# A nanobody on the helical face of an antitoxin

The surface this nanobody covered, on an antitoxin from Bacillota, was a long helix, the loop following it and a short helix near the chain's end. It offered exposed hydrophobic side chains with charged ones alongside.

Target: MPNIKPISDLRNYTSVVKEVNYGSRVYLTKNGHGQIAMINMQELDDLEKQLALYRFQIEMQKGEQSIATEGTISSKELRKELGI

Starting nanobody: QVQLVETGGGLVQAGGSLRLSCAASGRTSSIPIMAWFRQAPGTEREFVALILKSGKTYYADSVKGRFVISRDNDKNMAYLQMNSLKSEDTAIYYCGALGLDPVGGGGTTRASNYWGQGTQVTVSS

Folding the sequences together gives this model.
């Protein structure tokens, strides 16, 4: 269930921030429209690492040679290097 | 932001050797992955070699045993020693990296992919 709050709830920002944890985002709305999402910094960092790795692996698969398509040591070792 | 600059390309006879260098400059916390790719005329860009910050390496089958990737983590440099060169190794060689860039205090980082402009290697038969 998404945790949706009006942006005016930030008048008590301490209460709102406490609800933002790894895997638990808060979505702030104004006039019923989404404006801002609050996300745990480590969760954001992990998501961006996953995206960057995915884009890098797409480039590795181009051409006639690929080390990523086998679900191989390279995929596992790449994630280990990033801590994901 | 990281910039990658390749050097060391040129013309070499078949059977010869060249050493490519890739310098990473700019603001970064670390570069966990550095790699080389190449693109010959009329072909798709293809993977050549990859090295992790830990020193672990991976190679395309076509270059295994002839090419050696290495890195200097203190200087943010990667190298590709190319031995026993063949005419089919003729290509533009690109350095690529996955870097972790600082984005504020407290050790927070942002992961990004970076690519160089490439350096030409031509192997004459």
């Amino acid at each position: 269930m998404p945790n949706i709050k009006p942006i005016s709830d930030l008048r008590n920002y301490t209460s709102v921030v406490k609800e933002v944890n790894y895997g638990s985002r808060v979505y702030l709305t104004k006039n019923g429209h989404g404006q801002i999402a609050m996300i745990n910094m480590q969760e954001l960092d992990d998501l961006e690492k996953q995206l960057a790795l995915y884009r890098f692996q797409i480039e590795m698969q181009k051409g006639e040679q690929s080390i990523a398509t086998e679900g191989t040591i390279s995929s596992k070792e790449l994630r280990k290097e990033l801590g994901i | 932001q990281v910039q990658l600059v390749e050097t060391g390309g040129g013309l070499v006879q078949a059977g010869g050797s060249l050493r490519l260098s890739c310098a990473a400059s700019g603001r970064t916390s670390s570069i966990p992955i550095m790699a080389w790719f190449r693109q010959a005329p009329g072909t798709e860009r293809e993977f050549v070699a990859l090295i992790l910050k830990s020193g672990k390496t991976y190679y395309a089958d076509s270059v295994k045993g002839r090419f050696v990737i290495s890195r200097d983590n203190d200087k943010n440099m990667a190298y590709l020693q190319m031995n026993s060169l063949k005419s089919e190794d003729t290509a533009i060689y690109y350095c690529g990296a996955l870097g972790l860039d600082p984005v504020g205090g407290g050790g927070t980082t942002r992961a990004s992919n970076y690519w160089g402009q490439g350096t030409q290697v031509t192997v004459s038969s």

Every structure here was predicted and every binding outcome inferred from those predictions, with nothing measured. Numbering runs sequentially along each chain, not by an antibody scheme. In each round, a script made substitutions in the best nanobody so far, called the reference.

## CDR2 and its neighbors

Round 1 made A35→V, Y58→L and Y59→I. A35 had rested on the target's F56 and Y58 on its I73, while Y59 grazed its I67. Of the two designs, the reference was predicted to be the better binder. V35 added the target's M60 and L58 moved to its I67 and E70, but binder D61 now approached E70 too. That pairing of negative charges may have cost something.

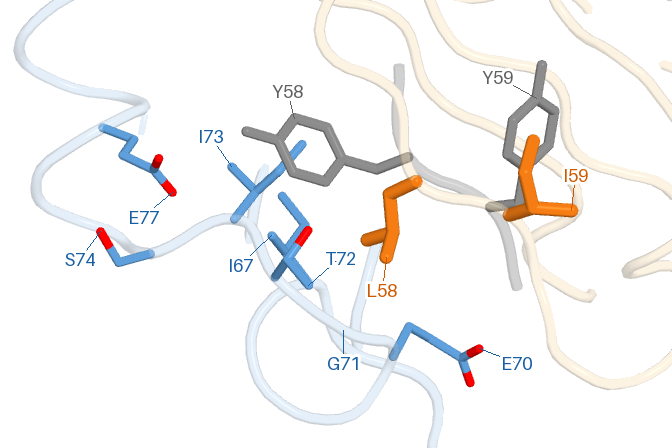
Y58→L and Y59→I near the target's I67, E70 and I73, with old side chains gray, new ones orange and target residues blue. Only one of the repeated predictions is pictured each time, with dashes for its possible hydrogen bonds; the text goes by what most predictions agree on, which may be fewer bonds.

Round 2 tried G96→W, L98→V and N113→L. G96 had brushed the target's F56, L98 had nestled against its A52, L53 and L82, and N113 had hydrogen-bonded to its backbone at A52 and F56. Modeling suggested a large loss of affinity. No reliable pose emerged. Leucine's side chain cannot form hydrogen bonds and valine shortens a hydrophobic contact, so either could have contributed.

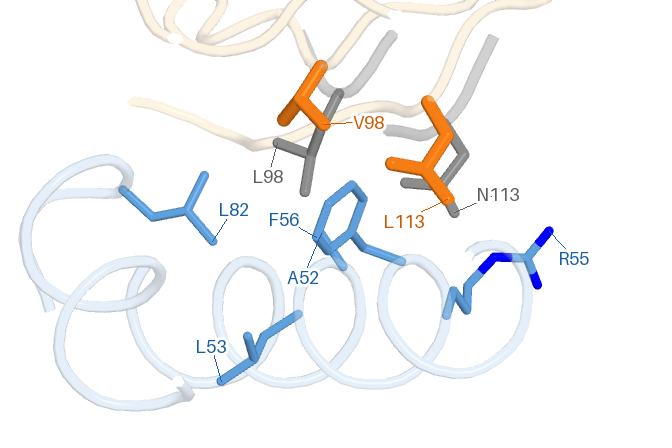
N113→L and L98→V beside the target's A52, L53, F56 and L82.

Round 3 combined K56→Y, Y58→I and L100→M. K56 had formed a salt bridge with the target's E77, Y58 had covered its I73, and L100 had leaned on its K49. Together, these were predicted to disfavor binding. Binder Y56 and I58 both landed on the target's L53, and M100 drifted toward the chain's end, suggesting that the whole nanobody had shifted.

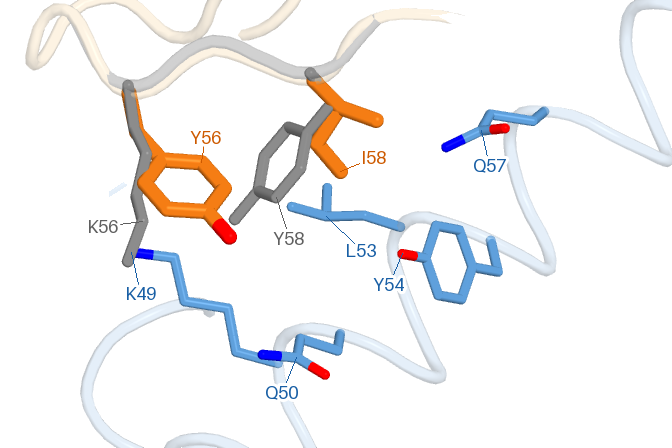
Y58→I and K56→Y near the target's K49 and L53, with the old binder laid onto the new pose.

Round 4 brought Y58→N and L100→I, at the contacts with the target's I73 and K49. The calculations suggested essentially unchanged binding, and the reference stayed. N58 lay against the target's G71 and I73, while I100 kept K49 and added L82. An aromatic ring at binder position 58 seemed dispensable.

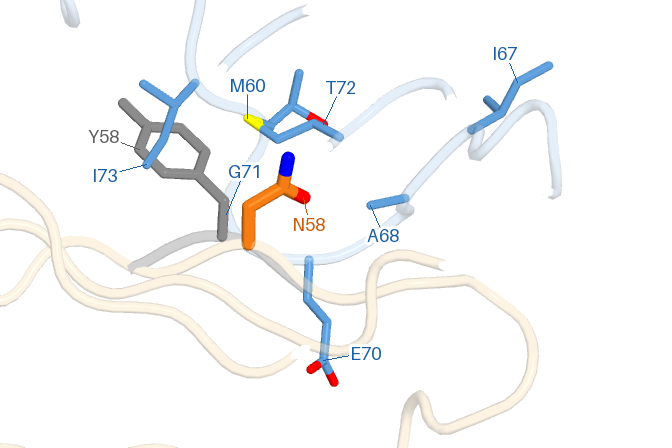
Y58→N beside the target's G71 and I73.

## CDR3 along the long helix

Round 5 introduced K56→L, L98→R and N113→W, replacing the salt bridge to the target's E77, the leucine on its A52, L53 and L82, and the asparagine bonded to its backbone. Predicted recognition was far poorer than in the reference. The pose was uncertain, but a charge in a hydrophobic patch and a bulky ring against the helix were plausible liabilities.

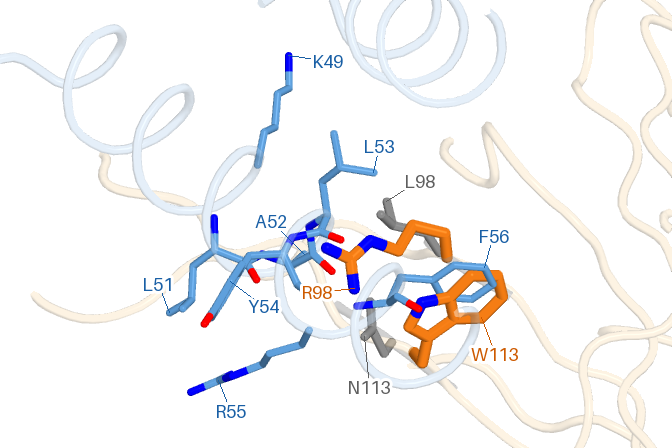
L98→R and N113→W near the target's A52, L53 and F56, with the variant laid onto the earlier pose.

Round 6 paired T108→L with N113→Y. T108 had touched the target's M41, and N113 its A52 and F56. Between reference and variant, the prediction favored the reference. The variant had no dependable pose, though tyrosine may have been too large to reproduce asparagine's backbone hydrogen bonds.

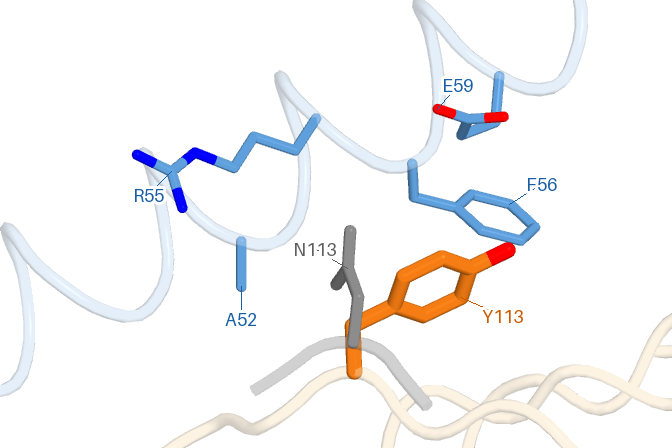
N113→Y beside the target's A52, R55 and F56.

Round 7 tested L52→T, Y58→H and N113→P, whose original residues met the target's E81, I73 and helix backbone, respectively. In the model, the binder lost much of its affinity. It could not be placed with confidence. Proline donates no hydrogen bond and restricts the backbone, making it a suspect, though its effect was not isolated.

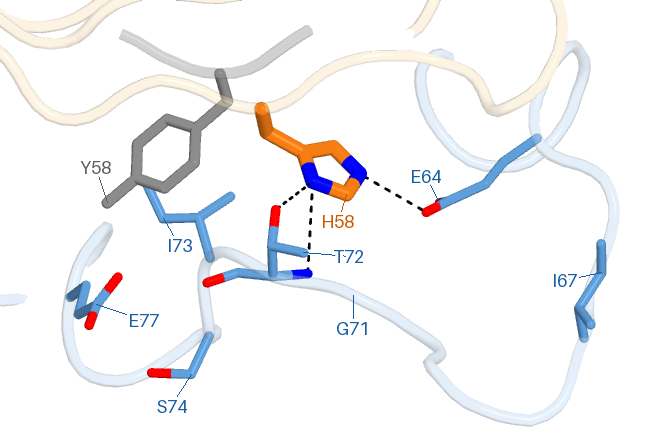
Y58→H near the target's I67, I73 and E77.

Round 8 made Y59→F and G96→F, where the old residues had only grazed the target's I67 and F56. Applied to the reference, the pair was predicted to favor binding, and both were carried forward. Binder F96 packed on the target's F56, while binder F59 made no lasting contact. Binder R45 also gained a salt bridge to the target's E59, and N113 kept its bond to A52 but lost that to F56. Filling space beside an exposed aromatic ring was a plausible benefit.

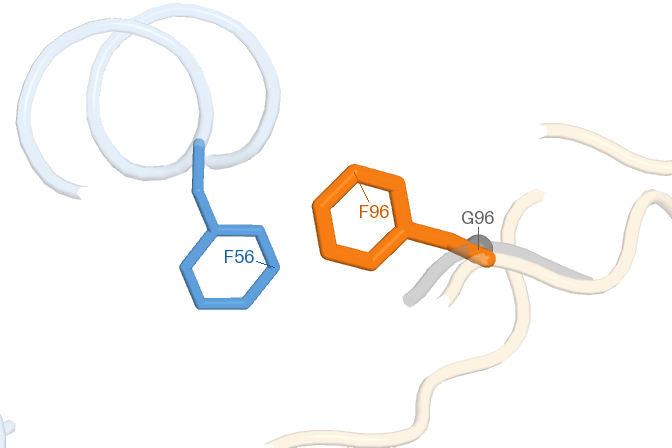
G96→F beside the target's F56.

## The edges of the interface

Round 9 tried P32→F, L52→N and Y58→D. P32 had sat on the target's L82 and L52 on its E81, while Y58 touched its I73 and now hydrogen-bonded to its E77. The prediction pointed to poorer binding. F32 reached the target's E81, N52 hydrogen-bonded to it, and D58 bonded to the target's G71 backbone. Binder K53, however, lost its backbone bond to E81, so the new contacts may have displaced a more useful one.

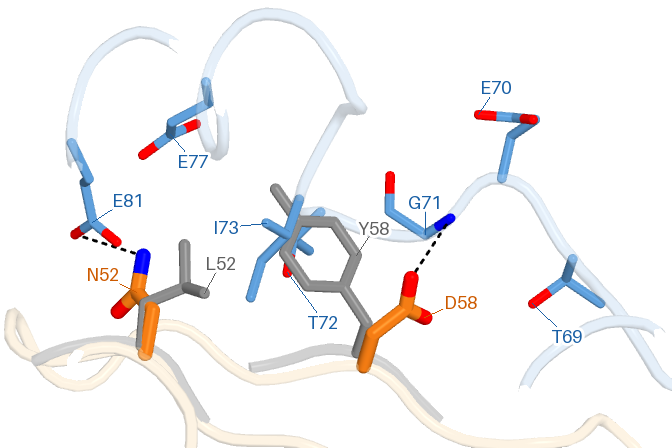
Y58→D and L52→N near the target's G71, I73 and E81.

Round 10 combined F59→L, T109→S and S112→L. Binder F59 had no stable partner, T109 skimmed the target's D45, E48 and K49, and S112 skimmed its A52. Predicted recognition about equaled that of the reference, which was kept. S109 made a backbone hydrogen bond to the target's D45, while both leucines stayed peripheral, probably too far out to matter.

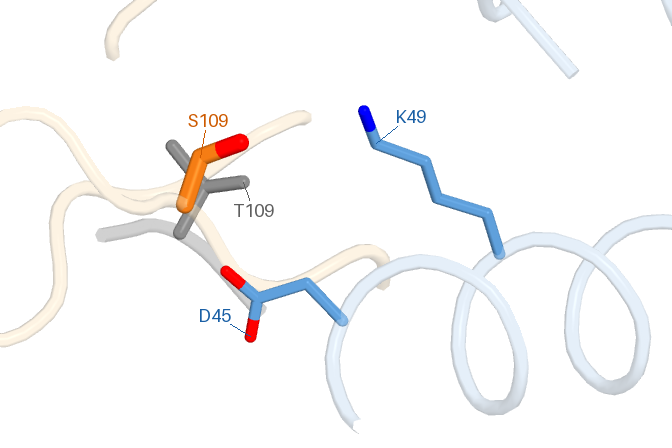
T109→S beside the target's D45 and K49.

Round 11 introduced A35→Y, F96→I and T109→Y. A35 and F96 had both packed on the target's F56, and T109 had lain lightly on its long helix. Of the two designs, the reference was the better predicted binder by far. No trustworthy pose was found. A tyrosine in alanine's small space may have crowded the target's F56.

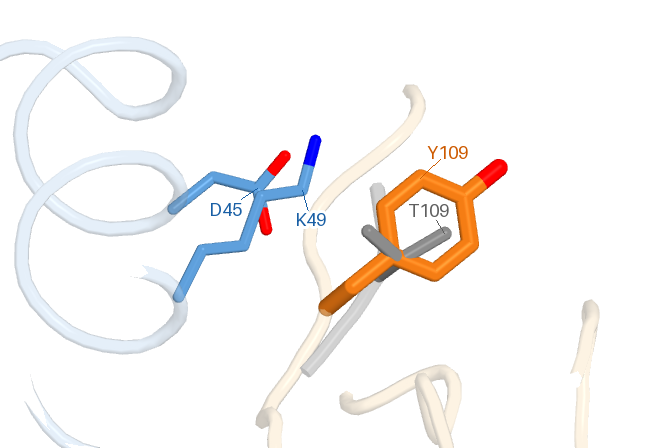
T109→Y beside the target's D45 and K49.

Round 12 paired L52→T, at the target's E81, with F96→G, at its F56. Modeling suggested that the binder retained its affinity, and the reference stood. Glycine left only a faint contact, but binder T52 and S54 gained hydrogen bonds to E81. These may have offset the missing ring, or the ring may have mattered less than round 8 implied.

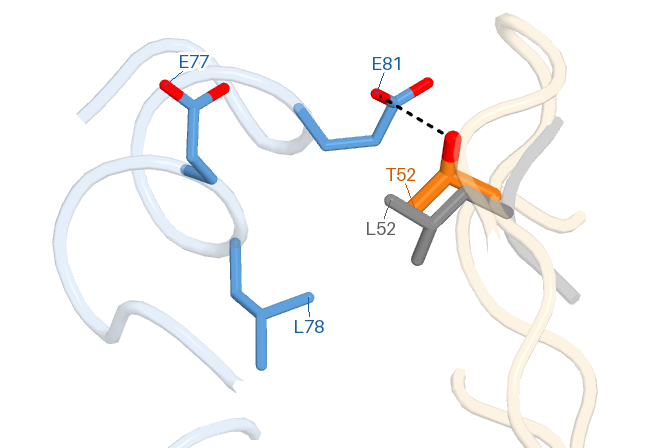
L52→T near the target's E77, L78 and E81.

## Contacts spanning the helices and loop

Round 13 made K56→P, L100→F and T108→H. K56 had paired with the target's E77, L100 had touched its K49, and T108 its M41. The set was predicted to favor binding and became the reference. F100 spanned the target's K49 and L82, while H108 kept M41 and hydrogen-bonded to D45. Binder P56 had no persistent contact. The larger CDR3 side chains probably outweighed the lost salt bridge.

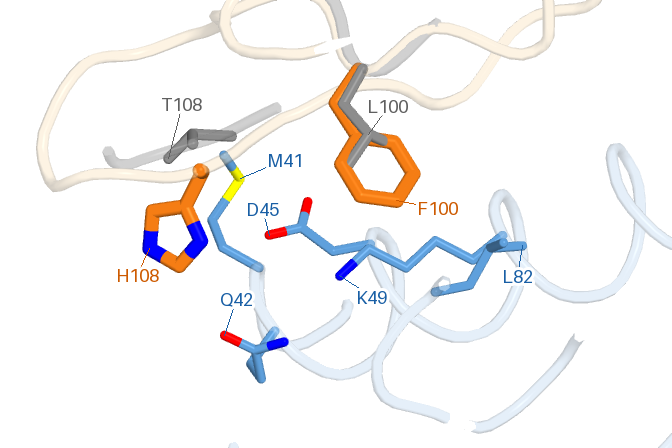
T108→H and L100→F against the target's M41, D45, K49 and L82.

Round 14 tested P32→L, L98→F and T109→D. P32 had contacted the target's L82, L98 its A52 and L82, and T109, loosely, its D45, E48 and K49. The calculations suggested much poorer binding. Without a credible pose the cause stayed open, but phenylalanine may have fitted leucine's site badly, and aspartate could have been repelled by the target's nearby acids.

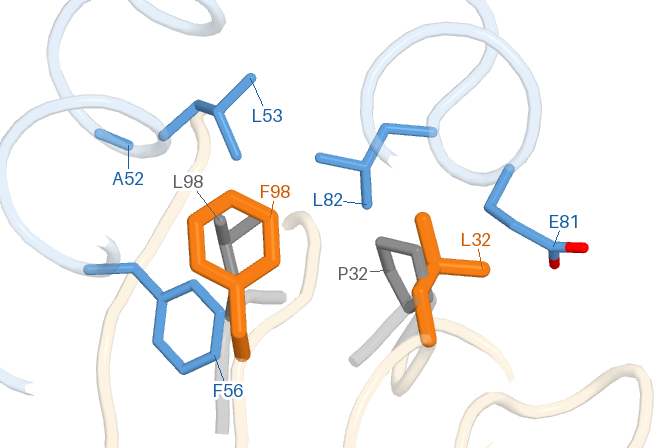
L98→F and P32→L near the target's A52, L53 and L82.

Round 15 brought L52→V, A111→Y and N113→D. Binder L52 had lain on the target's I73 and E81, A111 on its K49, and N113 had bonded to its A52 backbone. The variant's predicted recognition was far below that of the reference. Its placement was unresolved. Aspartate resembles asparagine in shape but lacks the amide that can donate to a backbone carbonyl, which may have mattered.

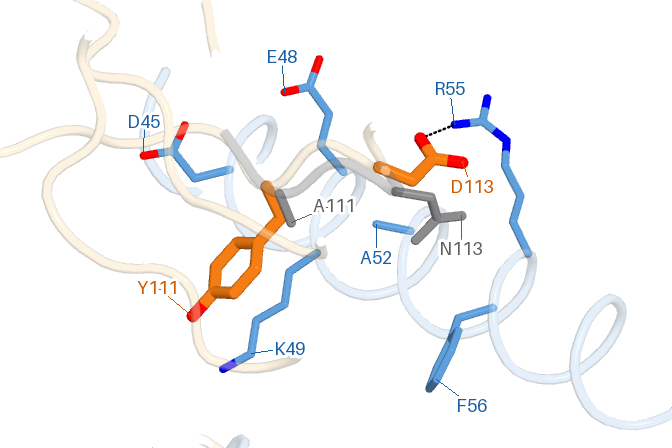
A111→Y and N113→D near the target's E48, K49 and A52.

Round 16 combined L50→F, Y58→D and D101→E. L50 had packed on the target's F56, M60 and I73, Y58 on its I73 and E77, and D101 had no regular partner. Of the two designs, the variant was the better predicted binder, and it became the reference. F50 extended to the target's L78, D58 lay along its loop and hydrogen-bonded to the I73 backbone, and E101 stayed unengaged. Y58→D had also appeared in round 9's weaker design, so its value probably depended on its neighbors, or the gain came from F50.

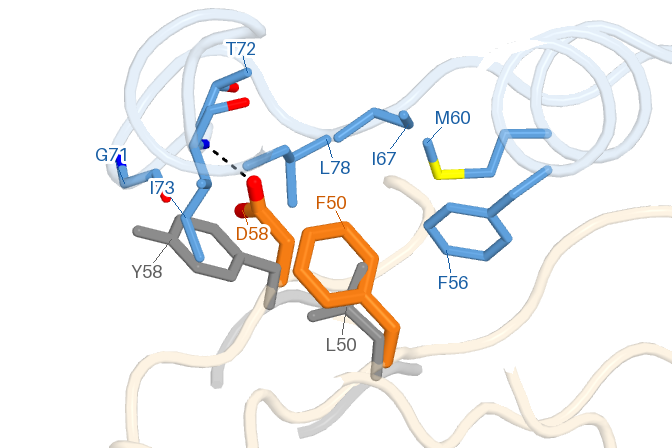
Y58→D and L50→F among the target's F56, M60, I67, I73 and L78.

## What this surface wanted

The best design overall carried L50→F, K56→P, Y58→D, Y59→F, G96→F, L100→F, D101→E and T108→H. It was predicted to bind far better than the starting nanobody, through a confidently modeled interface.

Best design: QVQLVETGGGLVQAGGSLRLSCAASGRTSSIPIMAWFRQAPGTEREFVAFILKSGPTDFADSVKGRFVISRDNDKNMAYLQMNSLKSEDTAIYYCFALGFEPVGGGGHTRASNYWGQGTQVTVSS

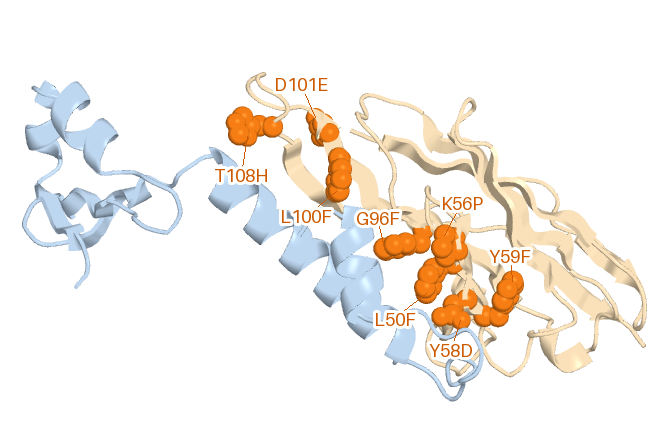
The final complex, with the target pale blue, the binder pale orange and side chains that differ from the start as orange spheres.

The predictions favored hydrophobic cover for the target's F56, M60, I67, I73, L78 and L82. The binder supplied it through I33, F37, F47, F50, F96, L98 and F100, with the added rings at positions 50, 96 and 100 each arriving in an improved design.

Around that core, they favored well-placed polar groups: binder N113 at the target's A52 backbone, H108 at its D45, R45 at its E59, K53 and S54 at its E81, and D58 and D61 along its loop. The salt bridge to the target's E77 appeared expendable.

The predictions argued most consistently against replacing binder N113 or L98, since every variant that did so lost its pose. Bulky residues at binder positions 35, 109 and 111, and acids brought near the target's own, also looked best avoided. Because substitutions always came in groups, these remain inferences about individual positions.